Designing a nanobody against a HicB family antitoxin

A tyrosine on a target helix lies at the heart of this site, flanked by other aromatic side chains and by acidic ones. The target is a type II toxin-antitoxin system HicB family antitoxin, possibly a single domain of it. All structures and outcomes here came from a structural model and are plausible predictions, untested by experiment.

Target: MRKLTCYAWGRPGDWEAICVDYDLPAQGETLDEVRRELADAVDTYLEYVADLPASERQAFLNRKAPLSLRLRLSLESKASQVLTALRLTSDRGGLARARFVVTPTA

Starting nanobody: QVQLVESGGGLVQPRGSLRLSCAASGFTSNNYILSWYRQAPGKEREMVSTIFRSIPWTNYSDSVKGRFTISRDNAKNTVYLHMNSLKPEDTAVYYCNAWHKGEKPWGQGTQVTVSS

Computed backbone of the complex, before any changes:
């Protein structure tokens, strides 16, 4: 199964995530919740697409998030990793960020 | 079992607007995908727009993008199709569909006719 690139960002009580391979968003109160919600949405999406007539599937499988958003999320994730490694963000509060992989179960 | 009832169709002039409603009952989870399809005489049924019940995701066919808007009101179990800038080629029976785990019940359809 293909590994899908996902990003999450937020603060306690208010997390958002996106799977950039299919432009699928999710929201939740915690990082763990939004990761689960996003994984469930991806599974539902791919099951639905597999059930479509073959002529309709390609539009859904080739529906990536816009390039500008993908680049911005990638750069913000790398910057967050660098700042965390230098211990510049963990003591300040503010917006937390994560990059993660979803592997569809179907 | 999910039941779907479409309403709001009618006769409208070109460049007019209509709002279709799809009243649903019998959902067993939040993981339904709701769609509007349409079928013109002598043509195959085609997808118009799709919305997730549980996440903020929508999709539109190229033929309606920019003119139609799908929305939902989960408290009322209703999905809407707001149609603007209507054209004669939008004339069709519009069907609501709900998809969940391979089951995809259909409504009875509502007729939309765009005349000159």
């Amino acid at each position: 199964m293909r590994k899908l690139t996902c990003y999450a960002w937020g603060r306690p009580g208010d997390w958002e995530a996106i799977c950039v391979d299919y432009d699928l968003p999710a929201q939740g109160e915690t990082l763990d919740e939004v990761r689960r919600e996003l994984a469930d949405a991806v599974d539902t999406y791919l099951e639905y697409v597999a059930d479509l007539p073959a002529s309709e599937r390609q539009a859904f499988l080739n529906r990536k998030a816009p390039l500008s958003l993908r680049l911005r999320l990638s750069l913000e994730s790398k910057a967050s990793q660098v700042l965390t490694a230098l211990r510049l963000t963990s003591d300040r509060g503010g917006l937390a960020r994560a990059r993660f992989v979803v592997t569809p179960t179907a | 079992q999910v039941q779907l009832v479409e309403s709001g169709g009618g006769l409208v002039q070109p460049r007019g607007s209509l709002r279709l409603s799809c009243a649903a009952s019998g959902f067993t989870s939040n993981n339904y995908i709701l769609s509007w399809y349409r079928q013109a005489p002598g043509k195959e049924r085609e997808m118009v727009s799709t919305i997730f019940r549980s996440i903020p995701w929508t999709n539109y066919s190229d033929s309606v993008k920019g003119r139609f808007t799908i929305s939902r009101d989960n408290a009322k179990n209703t999905v809407y199709l707001h149609m603007n800038s209507l054209k004669p080629e939008d004339t069709a029976v519009y069907y609501c569909n709900a998809w969940h785990k391979g089951e995809k019940p259909w409504g009875q359809g509502t007729q939309v006719t765009v005349s000159s």

Numbering runs sequentially along each chain, without an antibody scheme. The central tyrosine is the target's Y48. Each round mutated the reference, meaning the best design so far, and was compared with it.

Round 1. The binder's CDR3 changed from K to G at position 101, where the lysine had formed a salt bridge with target E47. The variant came out far behind in the prediction. It had no reliable pose, so lost charge and a floppier loop were only possible explanations.

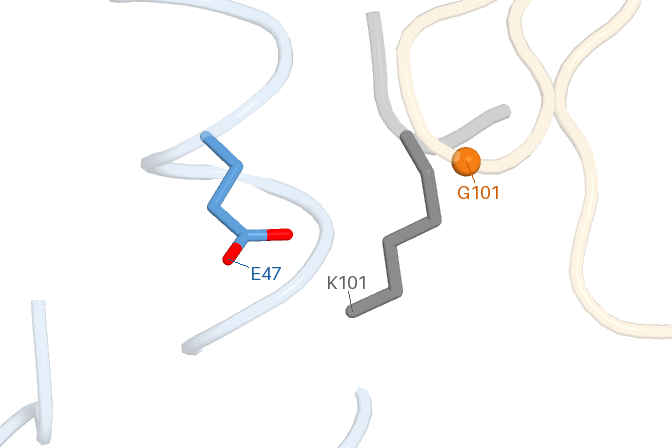
K to G at position 101, overlaid on the earlier pose near target E47, with the old side chain gray, the new residue orange and the target blue. In every panel, a dashed line is a polar contact in that particular model; the description keeps to bonds found in a majority of the models.

Round 2. The mutation was E to I at position 103, a CDR3 residue without lasting target contact. The prediction put it about level, and the reference stayed. Isoleucine made no steady contact either. Binder I55 gained target P25, while K101 lost its salt bridge, suggesting that this bridge alone did not explain round 1.

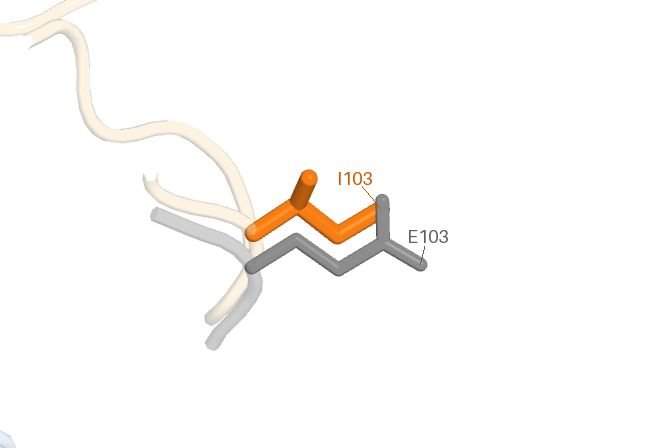
E to I at position 103, with no target residue close enough to draw.

Round 3. This round combined I to A at position 33 in CDR1 with G to T at position 102 in CDR3. The isoleucine had rested against target T44 and Y48, and the glycine had grazed D51. Together they fell far behind. No dependable pose emerged; reduced packing or a stiffer CDR3 could have been responsible.

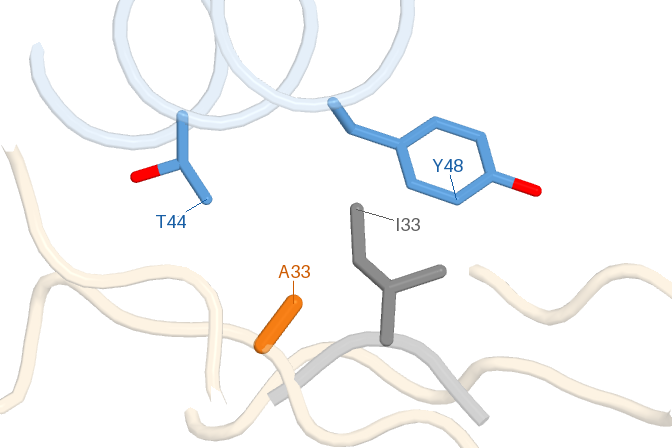
I to A at position 33, with target T44 and Y48.

Round 4. The mutations were L to I at position 34 in CDR1 and F to D at position 52 in CDR2. The leucine had no steady contact, while the phenylalanine lay against target T44 and Y45. The prediction left this pair far behind. The binder could not be placed with confidence. Burying a charge in place of a ring is usually costly, though neither mutation was tested alone.

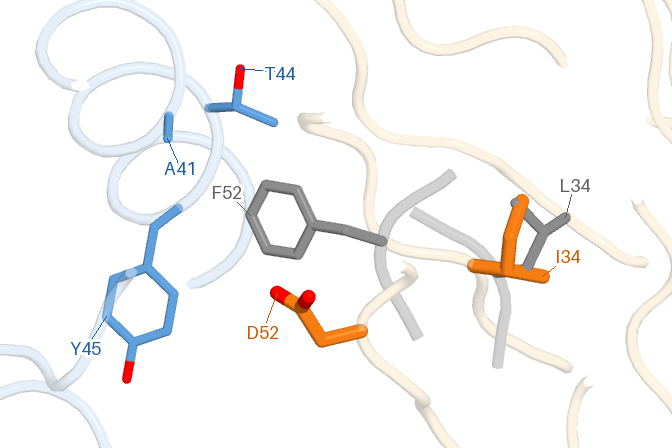
F to D at position 52 and L to I at position 34, with target A41, T44 and Y45.

Round 5. The CDR1 residue against target T44 and Y48 changed from I to W at position 33. This variant came out far behind. It lacked a trustworthy pose, perhaps because the large indole could not fit where isoleucine had.

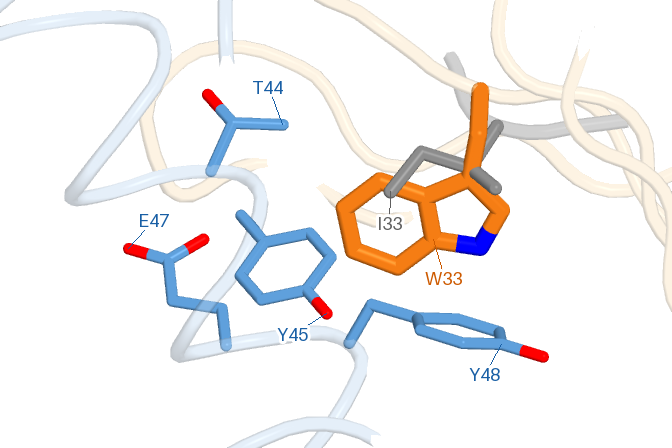
I to W at position 33, with target T44, Y45, E47 and Y48.

Round 6. The CDR2 ring touching target T44 and Y45 went from F to W at position 52. The result trailed the reference. Tryptophan kept only Y45, and the pose shifted: binder P56 and W57 lost target P25, and W57 also lost L24. New hydrogen bonds from binder N31 and T50 apparently did not make up for a poorer fit.

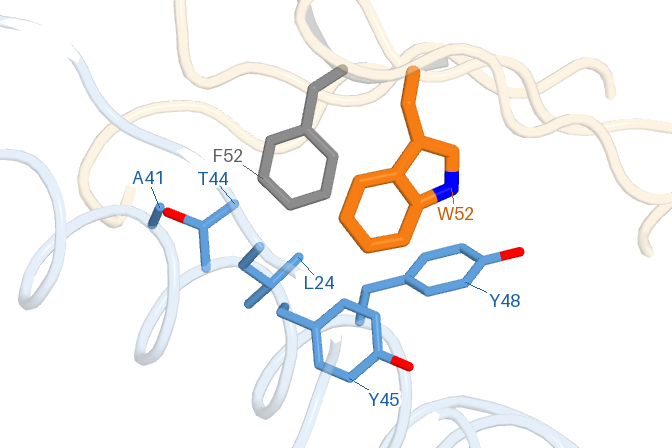
F to W at position 52, with target L24, A41, T44, Y45 and Y48.

Round 7. CDR2 received T to R at position 50 and I to R at position 55, which had touched target Y48 and A41 respectively. In the prediction, the pair landed far behind. No convincing pose was found. Either long, charged side chain might have disrupted close packing.

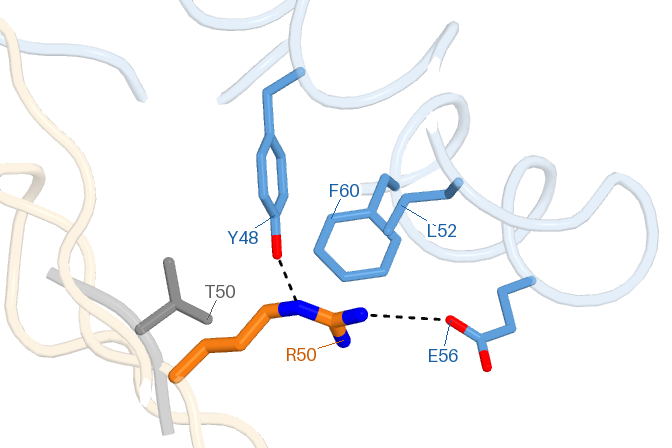
T to R at position 50, with target Y48, L52, E56 and F60.

Round 8. The mutation was I to V at position 55, the CDR2 residue against target A41. It came out behind. In a shifted pose, valine touched P25 instead, binder W57 lost L24 and P25, and framework M47 lost F60. Isoleucine's extra carbon may have helped seat the loop.

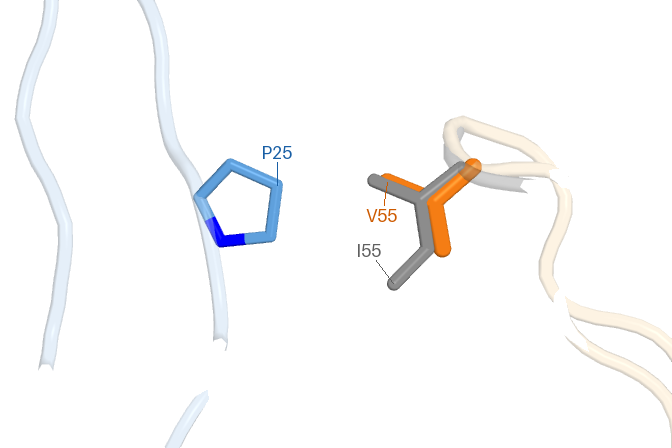
I to V at position 55 beside target P25, with the old binder overlaid on the new pose.

Round 9. CDR2 changed from W to D at position 57. The tryptophan had spread across target L24, P25, Y45, F60 and R63. The variant came out far ahead in the prediction and became the reference. Aspartate formed a salt bridge with R63, and the pose shifted, letting binder N31 hydrogen-bond to target E37 and D40. Binder F52 left T44 and now lay against Y45, Y48 and F60. Charge pairing and the room freed by removing the indole probably outweighed the lost packing.

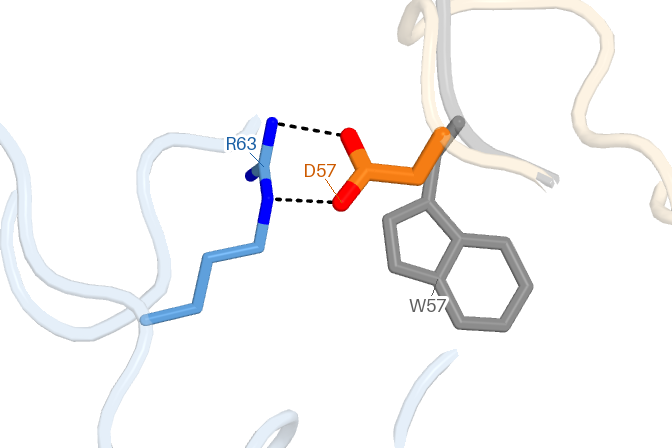
W to D at position 57 beside target R63, with the old binder overlaid on the new pose.

Round 10. The CDR2 mutations were F to N at position 52 and D to W at position 57, replacing the ring against target Y45, Y48 and F60 and the partner of R63. This combination dropped far behind. Asparagine held no steady contact, tryptophan lay against L24, Y45, F60 and R63, and binder N31 lost its hydrogen bonds. Undoing round 9 likely contributed, leaving asparagine's share uncertain.

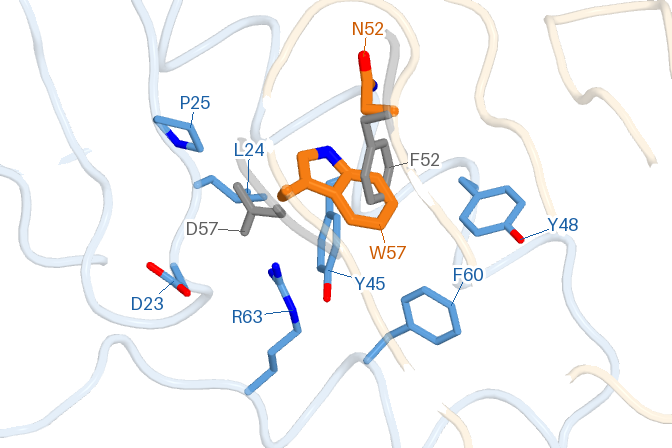
F to N at position 52 and D to W at position 57, with the old binder overlaid and the target residues drawn including Y45, Y48, F60 and R63.

Round 11. CDR3 changed from W to Y at position 99, where the indole had covered target E47, Y48 and D51. The prediction placed it ahead, making it the new reference. Tyrosine kept that packing and hydrogen-bonded to D51, a bond tryptophan had made at the start but no longer did. Binder M47 also reached target Y48 and L52, and K104 reached E47. A smaller ring with a hydroxyl seemed to suit this partly acidic surface.

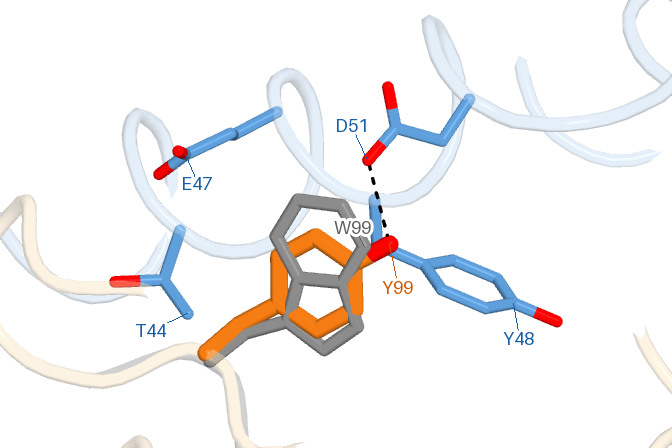
W to Y at position 99, with target T44, E47, Y48 and D51.

Round 12. This round paired N to Y at position 59 in CDR2 with K to R at position 101 in CDR3. The asparagine had hydrogen-bonded to target Y48 and touched F60; the lysine now only brushed E37, D40 and T44. The pair came out ahead, and both mutations were carried forward. Tyrosine lay against L52, E56 and F60, while arginine formed salt bridges with E37 and D40. Broader packing, charge pairing or both could explain the gain, which came even though binder D62 now sat near the like-charged target E56.

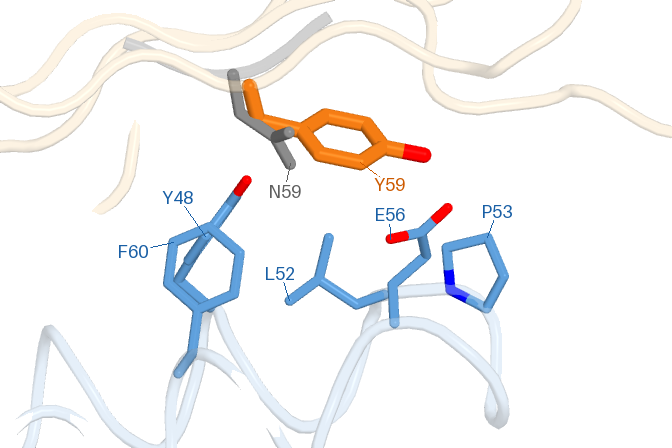
N to Y at position 59, with target Y48, L52, P53, E56 and F60.

Round 13. The mutations were F to L at position 52, the ring against target Y45, Y48 and F60, and R to K at position 101, the partner of E37 and D40. They finished far behind in the prediction. Leucine kept only Y45, lysine touched D40 without a salt bridge, and binder I55 lost target L24 and R63. Thinner packing and lost charge pairing may both have mattered.

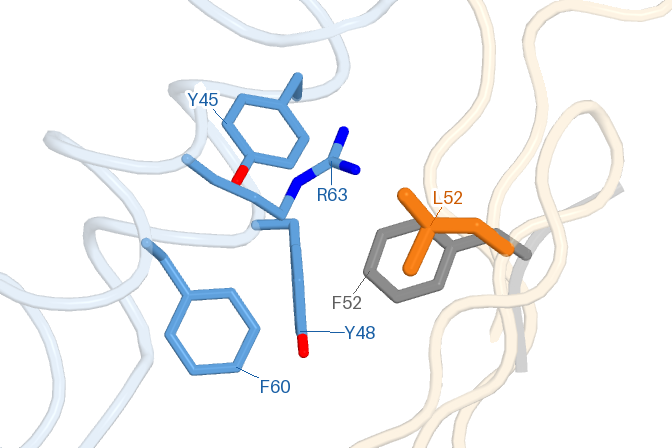
F to L at position 52, with target Y45, Y48, F60 and R63.

Round 14. N to A at position 31 in CDR1 accompanied I to W at position 55 in CDR2. The asparagine had hydrogen-bonded to target D40 and the E37 backbone and touched A41; the isoleucine met L24, P25 and R63. The variant ended far behind. Alanine kept only A41, and tryptophan traded R63 for Y45. Binder F52 lost its packing against F60, as did D57 against R63. Missing hydrogen bonds or crowding in CDR2 could each have been the cause.

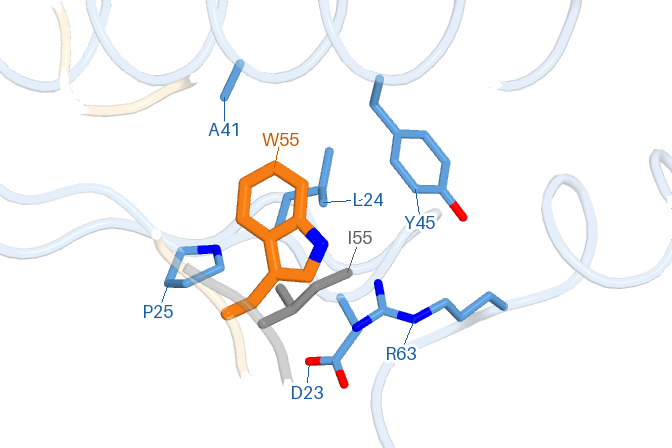
I to W at position 55, with target D23, L24, P25, A41, Y45 and R63.

Round 15. The mutations were S to D at position 29 in CDR1, which had skimmed target E37 and D40, and H to S at position 100 in CDR3, which had skimmed T44. The prediction was essentially a tie, so the reference stood. Aspartate sat near the like-charged D40, and serine remained marginal, suggesting tolerant positions at the rim.

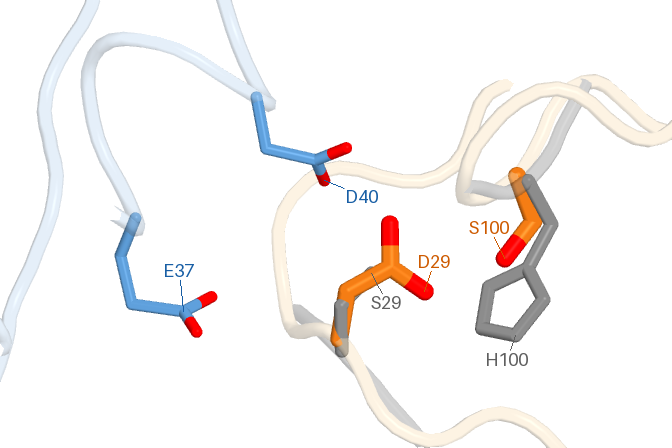
S to D at position 29 and H to S at position 100, with target E37 and D40.

Round 16. S to N at position 29, beside target E37 and D40, came with Y to R at position 59, which had covered L52, E56 and F60. The variant drew roughly level and was not kept. Asparagine hydrogen-bonded to E37 and D40. Arginine bonded to Y48, formed a salt bridge with E56 and still touched F60, but binder M47 lost target Y48, D51 and L52. Polar gains may have balanced packing losses.

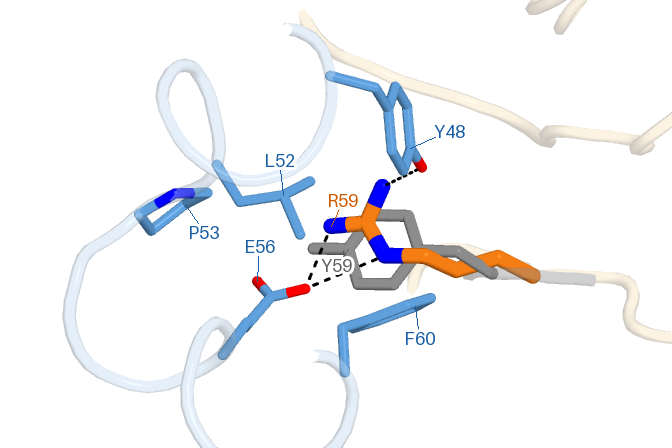
Y to R at position 59, with target Y48, L52, P53, E56 and F60.

The best design came from round 12 and carried D57, Y59, Y99 and R101. It came out far ahead of the start in the prediction, with a confidently modelled interface.

Final nanobody: QVQLVESGGGLVQPRGSLRLSCAASGFTSNNYILSWYRQAPGKEREMVSTIFRSIPDTYYSDSVKGRFTISRDNAKNTVYLHMNSLKPEDTAVYYCNAYHRGEKPWGQGTQVTVSS

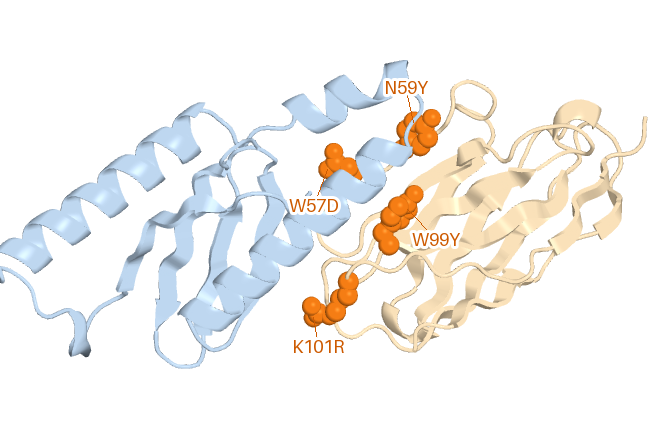
The final complex, with the target pale blue, the binder pale orange and side chains differing from the start as orange spheres.

For this target, the predictions favored snug packing around its aromatic residues, bordered by matched polar groups. Binder I33, M47, T50, F52 and Y99 surrounded target Y48. Isoleucine was preferred at 33 and 55, phenylalanine at 52, and tyrosine at 99, where it also hydrogen-bonded to target D51. Aspartate at 57, facing target R63, gave the largest gain. Designs that led also placed binder N31 and R101 against target E37 and D40, and Y59 against F60, although these were never tested singly and arginine appeared workable at 59. The predictions argued against tryptophan at 33, 52 or 57, valine at 55 and glycine at 101, and, less certainly, against charges at the packed positions 50, 52 and 55.